Reading the interface of a minibinder, replacement by replacement

A tryptophan on a target loop is the most distinctive residue of this site, offering its broad indole ring to side chains from two binder helices. The target is 2-amino-4-hydroxy-6-hydroxymethyldihydropteridine pyrophosphokinase, and the binder is a helical protein of 78 residues. All structures and binding effects described here are computed predictions rather than measurements.

Target sequence: MQVFIGLGSNLDNPAAQLKSALAAIRAHSEIALICCSPFYRSIAVGPPQPDYVNAVAELQTNLKPEPLLDALQAIENDHGRVRTEHWGARTLDLDLLLYGDTTLNTVRLTVPHPWMTARNFVLRPLCDIAPELVIPGGDAVESYLAGVGDQGLIRLDEDN

Starting binder sequence: QYYPFLKMLLESTESEAIKKLLEEIYDKFMEIKENEEGAEAKNKAFKFAAKKIAKLPKEKRLEAAQLIDNLVREIFDQ

The two are predicted to dock like this:
């Protein structure tokens, strides 16, 4: 099953947190990492807090949606939550965005992710790796991105 | 416990429509937090907020989503 996830961090070297999460995903026996978008720095809005680094990854797995959610949460937990003296900071977020062409609405999980169409830090990197993707029950990712814009996003170059 | 955080968010925008939405979202999130935990609480919070954001004019939706993301992370991310 083709899957898309969102990755985000604004603590403890955020780019390194995302790289560590991708390595954990790549090492998982039931998940294959197909590709990852460029990393983006997104300017934090609201209370003073560090900027985020965000990316989107394409996965392949035979795990069903809720076992997949459990695996992602286990990776988040391994990176810990570090509450600083500043509000809103988070070590690692992993969000399930899309699970094939499936529409799911369980008590634990909604797919497509209900906020993905309002999050330019999801739409921009998703469009980078899947420019022709149409969200199940919705429109093309590129159309949503055009509507919200990419203000406050800075693409980070790869070290290599 | 989270009210001082809401006040900071209200001060982060000049939009009265977004301020009113933040207060409504906050009240709902406190209700969810009292009755739900874990993935269920977060999922319910996202679904409620998505409905409310969709009712805003398109040009306000990004700012609103960004501010409400702060509430979700502060209240529900454990």
């Amino acid at each position: 099953m083709q899957v898309f996830i969102g990755l985000g961090s604004n603590l403890d070297n955020p780019a390194a947190q995302l790289k560590s999460a991708l390595a954990a995903i790549r090492a998982h026996s039931e998940i294959a990492l197909i590709c990852c978008s460029p990393f983006y720095r997104s300017i934090a809005v609201g209370p003073p807090q560090p900027d985020y680094v965000n990316a989107v990854a394409e996965l392949q797995t035979n795990l069903k949606p809720e076992p997949l959610l459990d695996a992602l949460q286990a990776i988040e937990n391994d990176h810990g939550r570090v509450r600083t003296e500043h509000w809103g900071a988070r070590t690692l977020d992993l969000d399930l965005l899309l699970y094939g062409d499936t529409t799911l609405n369980t008590v634990r999980l909604t797919v497509p992710h209900p906020w993905m169409t309002a999050r330019n830090f999801v739409l921009r990197p998703l469009c980078d790796i899947a420019p022709e993707l149409v969200i199940p029950g919705g429109d093309a990712v590129e159309s949503y991105l055009a509507g919200v814009g990419d203000q406050g996003l800075i693409r980070l170059d790869e070290d290599n | 416990q989270y009210y001082p955080f809401l006040k900071m968010l209200l001060e982060s925008t000049e939009s009265e429509a977004i301020k009113k939405l933040l207060e409504e979202i906050y009240d709902k999130f406190m209700e969810i937090k009292e009755n739900e935990e874990g993935a269920e609480a977060k999922n319910k919070a996202f679904k409620f907020a998505a409905k409310k954001i969709a009712k805003l004019p398109k040009e306000k939706r990004l700012e609103a989503a960004q501010l409400i993301d702060n509430l979700v992370r502060e209240i529900f991310d454990q």

That tryptophan, target Trp115, is surrounded at the start by binder Phe46, Ala49 and Ile53 from helix 3, and Ile68 and Val72 from helix 4. Binder helix 1 rests against target Gly46, Pro47 and Trp87. Each variant makes replacements in the running best, which is initially the starting binder.

Variant 1. L62N replaces a helix 4 leucine that lies against target Asn120. Predicted binding is improved, and this becomes the running best. Binder Asn62 keeps the contact and adds a hydrogen bond to the backbone of target Asn120. An amide probably suits this polar spot better than a hydrocarbon, although contacts also shift elsewhere, including a new salt bridge from binder Arg73 to target Asp93.

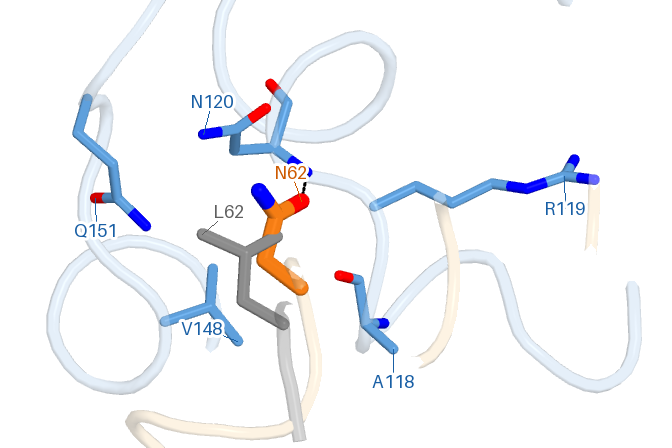
L62N is shown with the old side chain in gray, the new one in orange, and target residues including Ala118, Arg119 and Asn120 in blue. Dashes in these pictures mark polar contacts in a single prediction; the discussion ignores those that don't recur across predictions.

Variant 2. Q66L puts leucine in place of a helix 4 glutamine touching target Val45 and Phe121. The replacement is predicted to be tolerated, and the running best stays. Leucine meets the same nonpolar partners, so extra hydrophobicity seems to add little to what glutamine already provides.

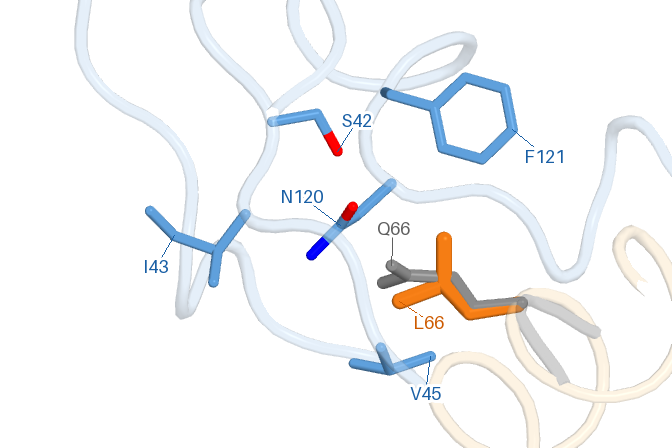
Q66L is shown beside target Val45, Asn120 and Phe121.

Variant 3. I68T exchanges a helix 4 isoleucine on target Trp115 for the smaller, more polar threonine. Predicted binding is essentially unchanged, and isoleucine is retained. Threonine, also branched and bearing a methyl group, still reaches the tryptophan, suggesting that the full bulk of isoleucine is unnecessary.

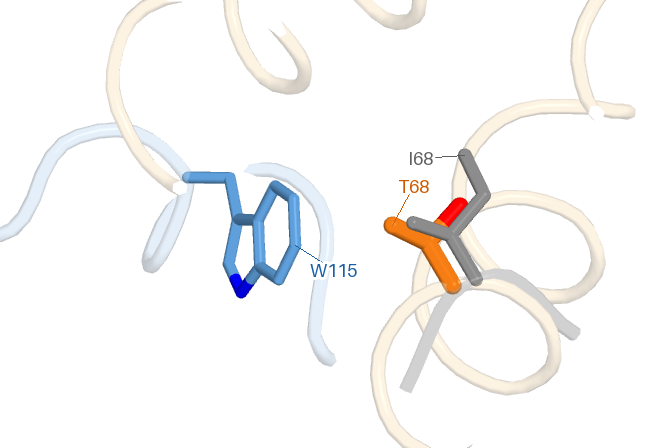
I68T is shown next to target Trp115.

Variant 4. S12T, A39Q, E59N and R73H come together. Binder Ser12 contacts target Gly46, Ala39 grazes target Gln73 and Arg108, Glu59 grazes target Gly147, and Arg73 bonds with target Tyr52 and Asp93. The variant roughly matches the running best in silico and is set aside. Binder His73 trades arginine's partners for target Gly88, Ala89 and Arg90, while Gln39 hydrogen-bonds to target Gln73 and the Arg108 backbone. Gains and losses may cancel.

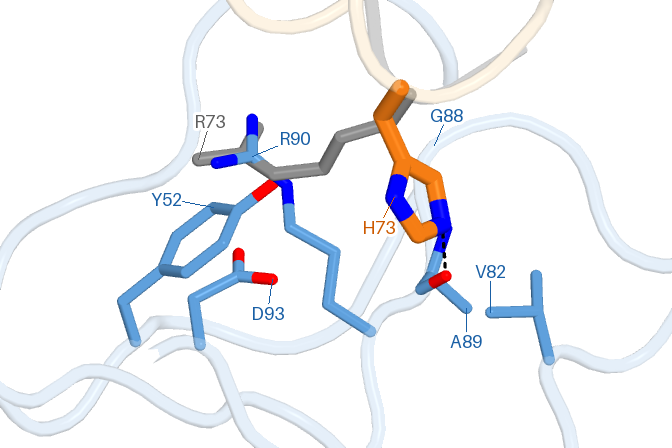
R73H is shown among target Tyr52, Gly88, Ala89, Arg90 and Asp93.

Variant 5. L9P, A50T, A65M and L67G span three helices. Binder Leu9 brushes target Gly46 and Pro47, while Ala50, Ala65 and Leu67 meet target Pro114, Ala118 and Val45, respectively. Predicted binding is greatly reduced, and nothing is carried forward. The binder cannot be placed reliably, so its new contacts are unknown. Proline and glycine may destabilize their helices, or the larger side chains may crowd the target, but no single cause is isolated.

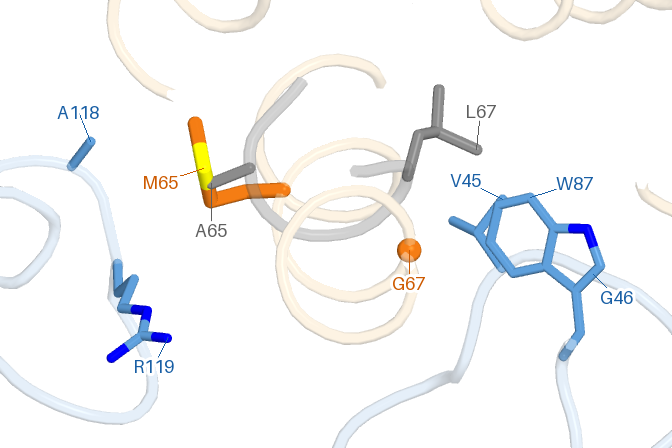
A65M and L67G are shown with target Val45, Trp87, Ala118 and Arg119.

Variant 6. A39V enlarges a helix 3 alanine that only just reaches target Gln73 and Arg108. Valine is predicted to be tolerated, without displacing the running best. It sits more fully against target Arg108, while other contacts come and go. A little more nonpolar surface at this edge apparently brings no net benefit.

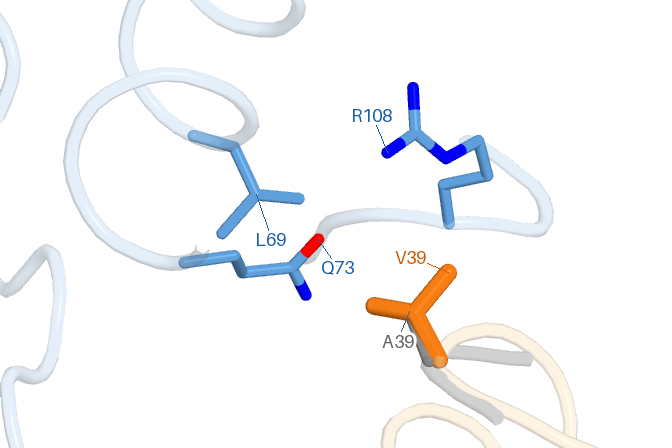
A39V is shown near target Leu69, Gln73 and Arg108.

Variant 7. F46L, E59S, N70Q and D77E are combined. Binder Phe46 covers target His113, Pro114 and Trp115, Glu59 skims target Gly147, Asn70 hydrogen-bonds to target Gln49 and the Val45 backbone, and Asp77 lies near the like-charged target Asp93. Predicted binding is about unchanged, so the running best stands. Binder Leu46 keeps only the tryptophan, adding a hydrogen bond through its own backbone. The other new residues reproduce the old contacts, which may explain the even result.

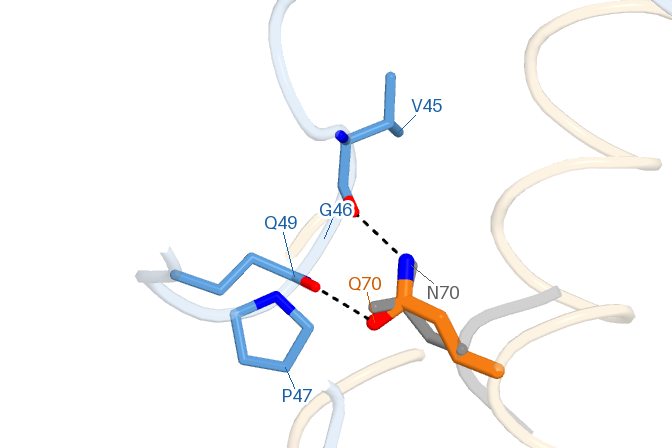
N70Q is shown alongside target Val45, Gly46, Pro47 and Gln49.

Variant 8. N43R, F46G, K47P and N62G alter helices 3 and 4. Binder Asn43 hydrogen-bonds to the target backbone at Thr106, Val107 and Thr110, Phe46 leans on the target's Trp115 loop, and Lys47 and Asn62 bond to target Asn105 and Asn120, respectively. The variant underperforms severely in silico and is dropped. No dependable arrangement of the complex emerges. Lost hydrogen bonds, lost packing and a helix disturbed by adjacent glycine and proline are all plausible causes.

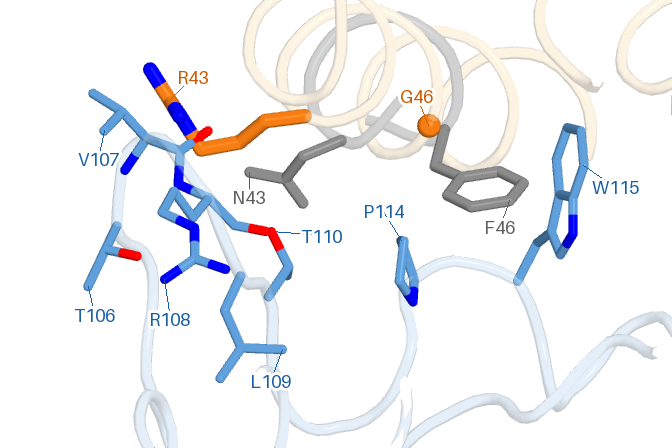
N43R and F46G are laid onto the earlier design's pose, beside target Thr106 through Thr110, Pro114 and Trp115.

Variant 9. A39P, K58M, I68S and R73E are made together. Binder Ala39 grazes target Gln73 and Arg108, Lys58 touches target Gly147, Ile68 meets target Trp115, and Arg73 engages target Tyr52 and Asp93. The set is predicted to be tolerated but is not adopted. Binder Glu73 finds a salt bridge with target Arg81, Met58 extends to target Tyr144, and Ser68 still touches the tryptophan. Having both acidic and basic target residues nearby probably accommodates the charge reversal.

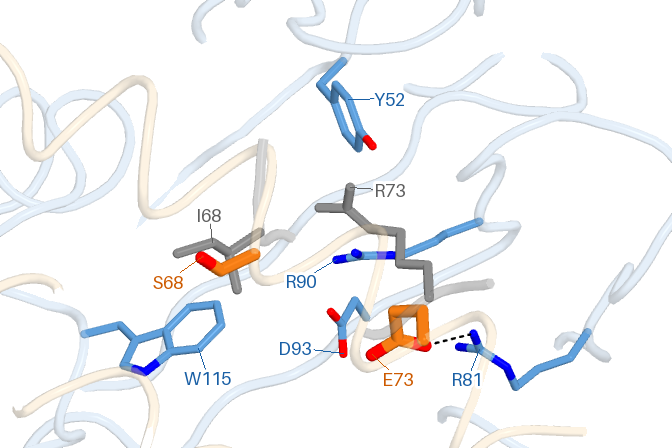
R73E and I68S are shown with target Tyr52, Arg81, Arg90, Asp93 and Trp115.

Variant 10. A49H, K58H, D69G and D77N change an alanine and three charged residues. Binder Ala49 touches target Trp115, Lys58 touches target Gly147, Asp69 forms a salt bridge with target Arg119, and Asp77 sits near target Asp93. Predicted binding is sharply reduced, leaving the running best in place. Binder His49 has no lasting target contact and Gly69 loses the salt bridge, although Asn77 gains a backbone hydrogen bond to target Arg81. Either loss could matter, as could glycine's flexibility within a helix.

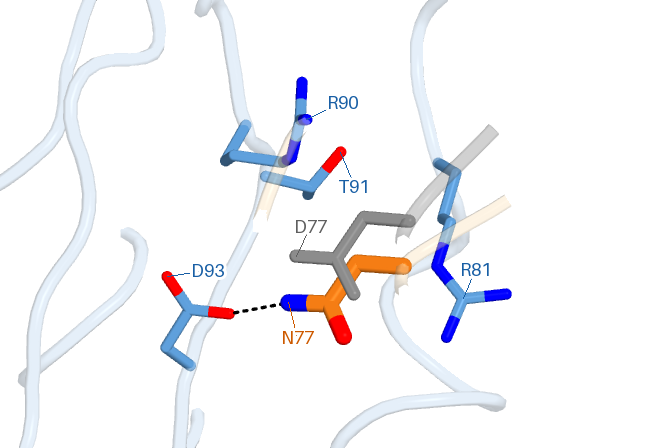
D77N is shown near target Arg81, Arg90, Thr91 and Asp93.

Variant 11. M8L, A50P, E59D and Q66Y are introduced. Binder Met8 rests on target Pro47, Ala50 on target Pro114, and Gln66 on target Val45 and Phe121, while Glu59 skims target Gly147. This variant underperforms in silico and is not kept. Binder Leu8 adds contact with target Trp87 and Tyr66 hydrogen-bonds to target Asn120, yet Ile53 leaves target Trp115. Proline may distort helix 3 enough to outweigh the new contacts, though its effect is not isolated.

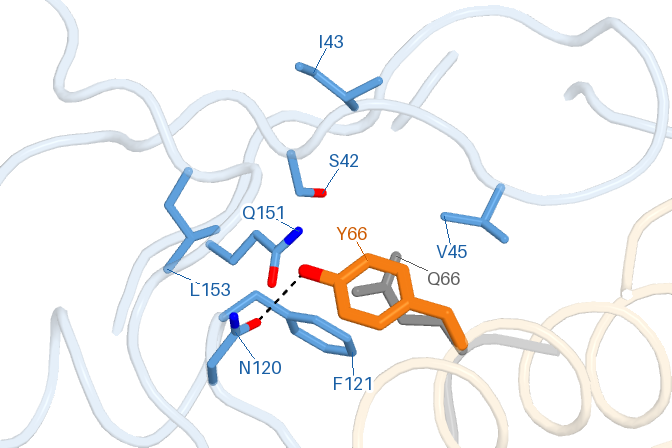
Q66Y is shown among target Ser42, Val45, Asn120 and Phe121.

Variant 12. F46L and A50G shrink residues one turn apart on helix 3, where phenylalanine spans target His113 through Trp115 and alanine abuts target Pro114. The pair is predicted to be advantageous and enters the running best. Binder Leu46 contacts target Trp115, Gly50 lightly brushes the same loop, and Ala65 now reaches the tryptophan too. Less bulk may let the loop settle more comfortably. F46L brought no evident gain within variant 7, which hints at a role for glycine.

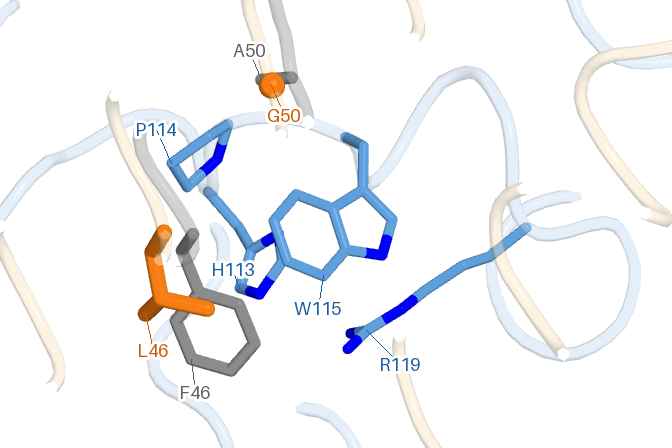
F46L and A50G are shown facing target His113, Pro114, Trp115 and Arg119.

Variant 13. N43D and N62K put charges in place of two binder amides: Asn43 bonds to the target backbone at Thr106, Val107 and Thr110, and Asn62 to that of Asn120. The combination is predicted to be highly damaging and is discarded. The model gives no trustworthy placement of the binder. Aspartate lacks asparagine's hydrogen-bond donor and lysine has a very different reach, so either could disrupt bonding to the target backbone.

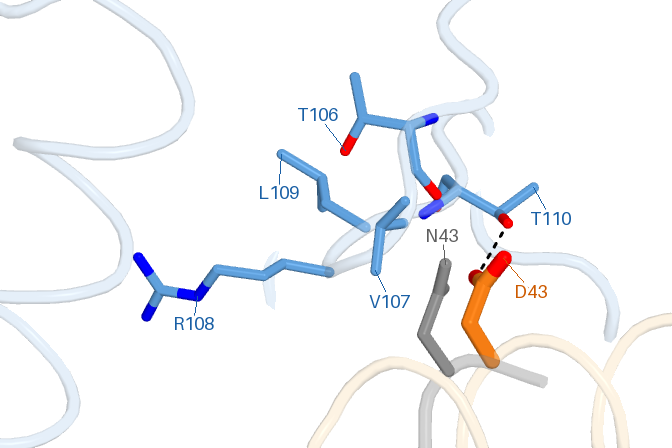
N43D is shown beside target Thr106 through Thr110.

Variant 14. Q1K, F5E, I53A and Q78V alter both binder termini and two hydrophobic residues. Binder Gln1 has no regular partner, Phe5 lies against target Pro47 and Trp87, Ile53 meets target Trp115, and Gln78 grazes target Arg83. Predicted binding is greatly reduced, and the running best stays. Binder Glu5 trades target Pro47 for a hydrogen bond to His86, and Ala53 falls short of target Trp115. Lost hydrophobic packing seems a likelier cause than the terminal replacements.

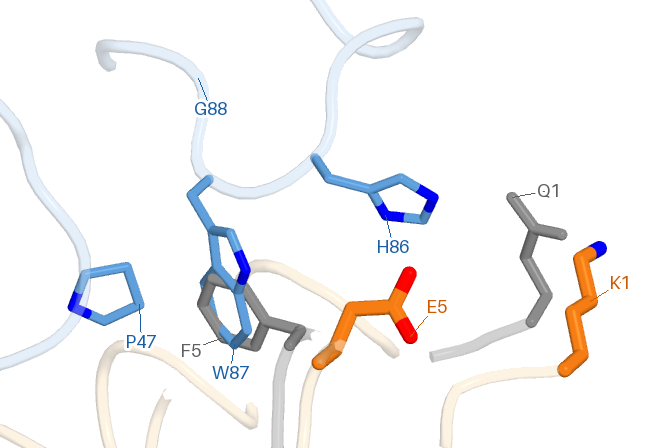
F5E and Q1K are shown with target Pro47, His86, Trp87 and Gly88.

Variant 15. E59S removes a negative charge from helix 4, where glutamate makes glancing contact with target Gly147. Predicted binding is effectively unchanged, and glutamate remains. Serine is just as marginal a partner, suggesting that this position contributes little to the interface.

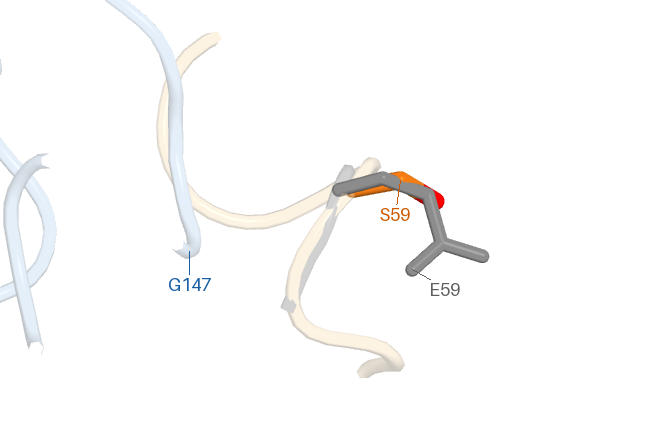
E59S is shown near target Gly147.

Variant 16. K33A, K47R, N70Q and V72H arrive together. Binder Lys33 has no steady partner, Lys47 bonds to target Asn105 and touches Thr110, Asn70 bonds to target Val45 and Gln49, and Val72 rests on target Trp115. The variant outperforms the running best in silico and takes its place. Binder Arg47 keeps lysine's contacts while lying more fully against target Asn105, Gln70 preserves the hydrogen bonds, and His72 brings a ring to the tryptophan. Arginine's reach and histidine's flat surface may help, but neither is tested alone.

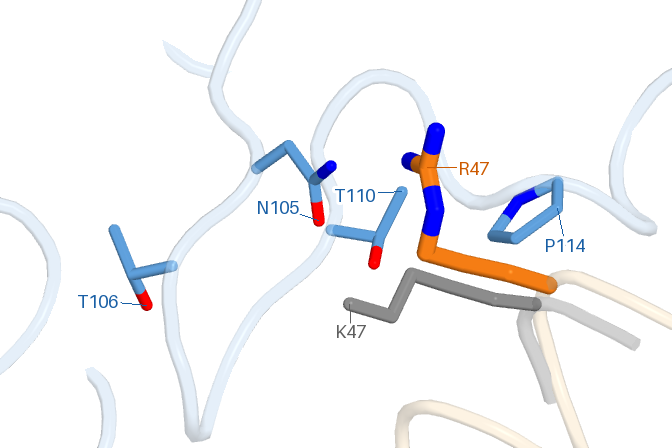
K47R is shown with target Asn105, Thr106, Thr110 and Pro114.

Variant 17. F48Y adds a hydroxyl to a helix 3 phenylalanine that has no persistent target contact. The replacement is predicted to be tolerated and is not carried forward. Tyrosine also stays clear of the target, which probably accounts for the lack of effect.

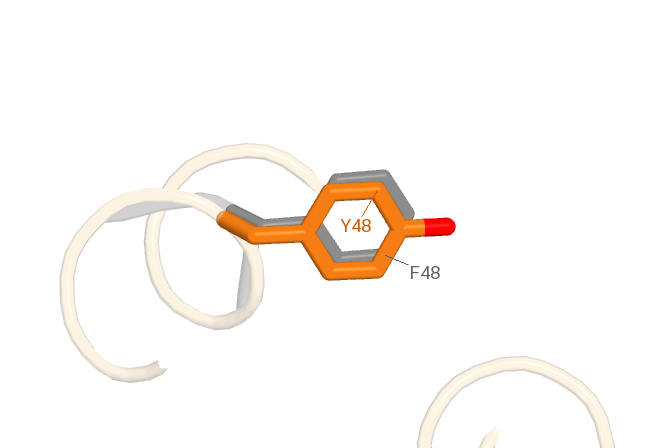
F48Y is shown with no target residue close enough to be drawn.

Variant 18. G50A restores a methyl group to helix 3, where glycine skims target Pro114 and Trp115. Predicted binding is reduced, so glycine stays. Alanine makes fuller contact with target Pro114, a reminder that more contact need not mean a better fit. This lone replacement isolates a preference for glycine, possibly because even a methyl holds the target loop away from its most favorable position.

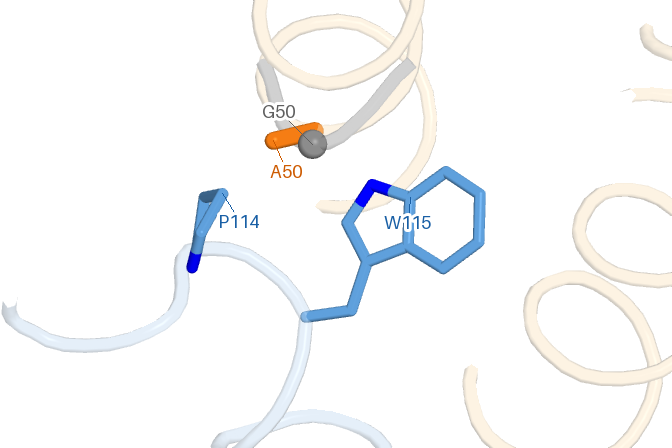
G50A is shown opposite target Pro114 and Trp115.

Variant 19. A39P and G50A both lie in helix 3, where binder Ala39 brushes target Val107 and Arg108, and Gly50 brushes target Pro114 and Trp115. The variant underperforms by a wide margin in silico and is dropped. Binder Pro39 settles against target Arg108, and Ala50 against target Pro114. The loss exceeds that of G50A alone, implying an added cost from proline here, although it is tolerated within variant 9. The contacts do not explain the difference.

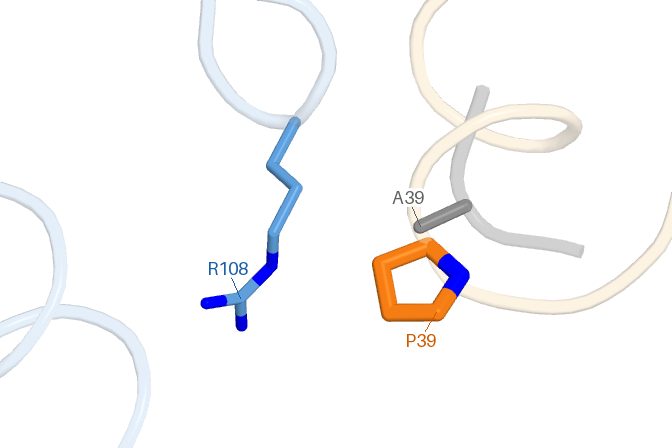
A39P is shown next to target Arg108.

The overall best is variant 16, which carries K33A, F46L, K47R, A50G, L62N, N70Q and V72H. Its predicted binding is greatly improved over the start, and its interface is modelled with confidence.

Final binder sequence: QYYPFLKMLLESTESEAIKKLLEEIYDKFMEIAENEEGAEAKNKALRFAGKKIAKLPKEKRNEAAQLIDQLHREIFDQ

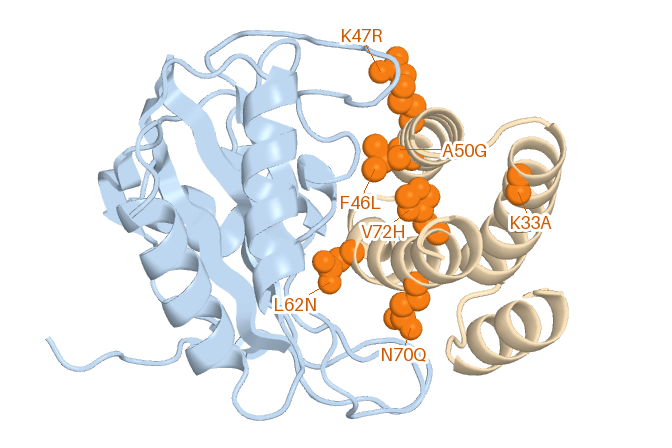
The whole final complex is shown with the target in pale blue, the binder in pale orange, and side chains that differ from the start as orange spheres.

The predictions favor a binder that encloses target Trp115 without crowding its loop. Binder Leu46, Ala49, Ile53, Ile68 and His72 supply a largely nonpolar surround, and glycine is preferred to alanine at position 50, opposite target Pro114. Binder Phe5, Met8 and Leu9 add hydrophobic cover for target Pro47 and Trp87.

Around that center, the predictions favor neutral amides that bond to the target backbone: binder Asn43 along the target's Thr106 to Thr110 loop, Asn62 at target Asn120, and glutamine or asparagine at position 70 for target Val45. The best design also keeps a long hydrogen-bond donor at binder position 47 for target Asn105, and an acid at 69 for target Arg119. Of these preferences, only binder Asn62 and Gly50 rest on single replacements; the others are inferred from contacts and combined changes.

Binder positions 59, 68 and 73 appear permissive. The predictions argue against proline within the contacting helices, and against combinations that remove the backbone-binding amides, break the salt bridge from binder Asp69, or strip hydrophobic side chains from around the target's Trp87 and Trp115.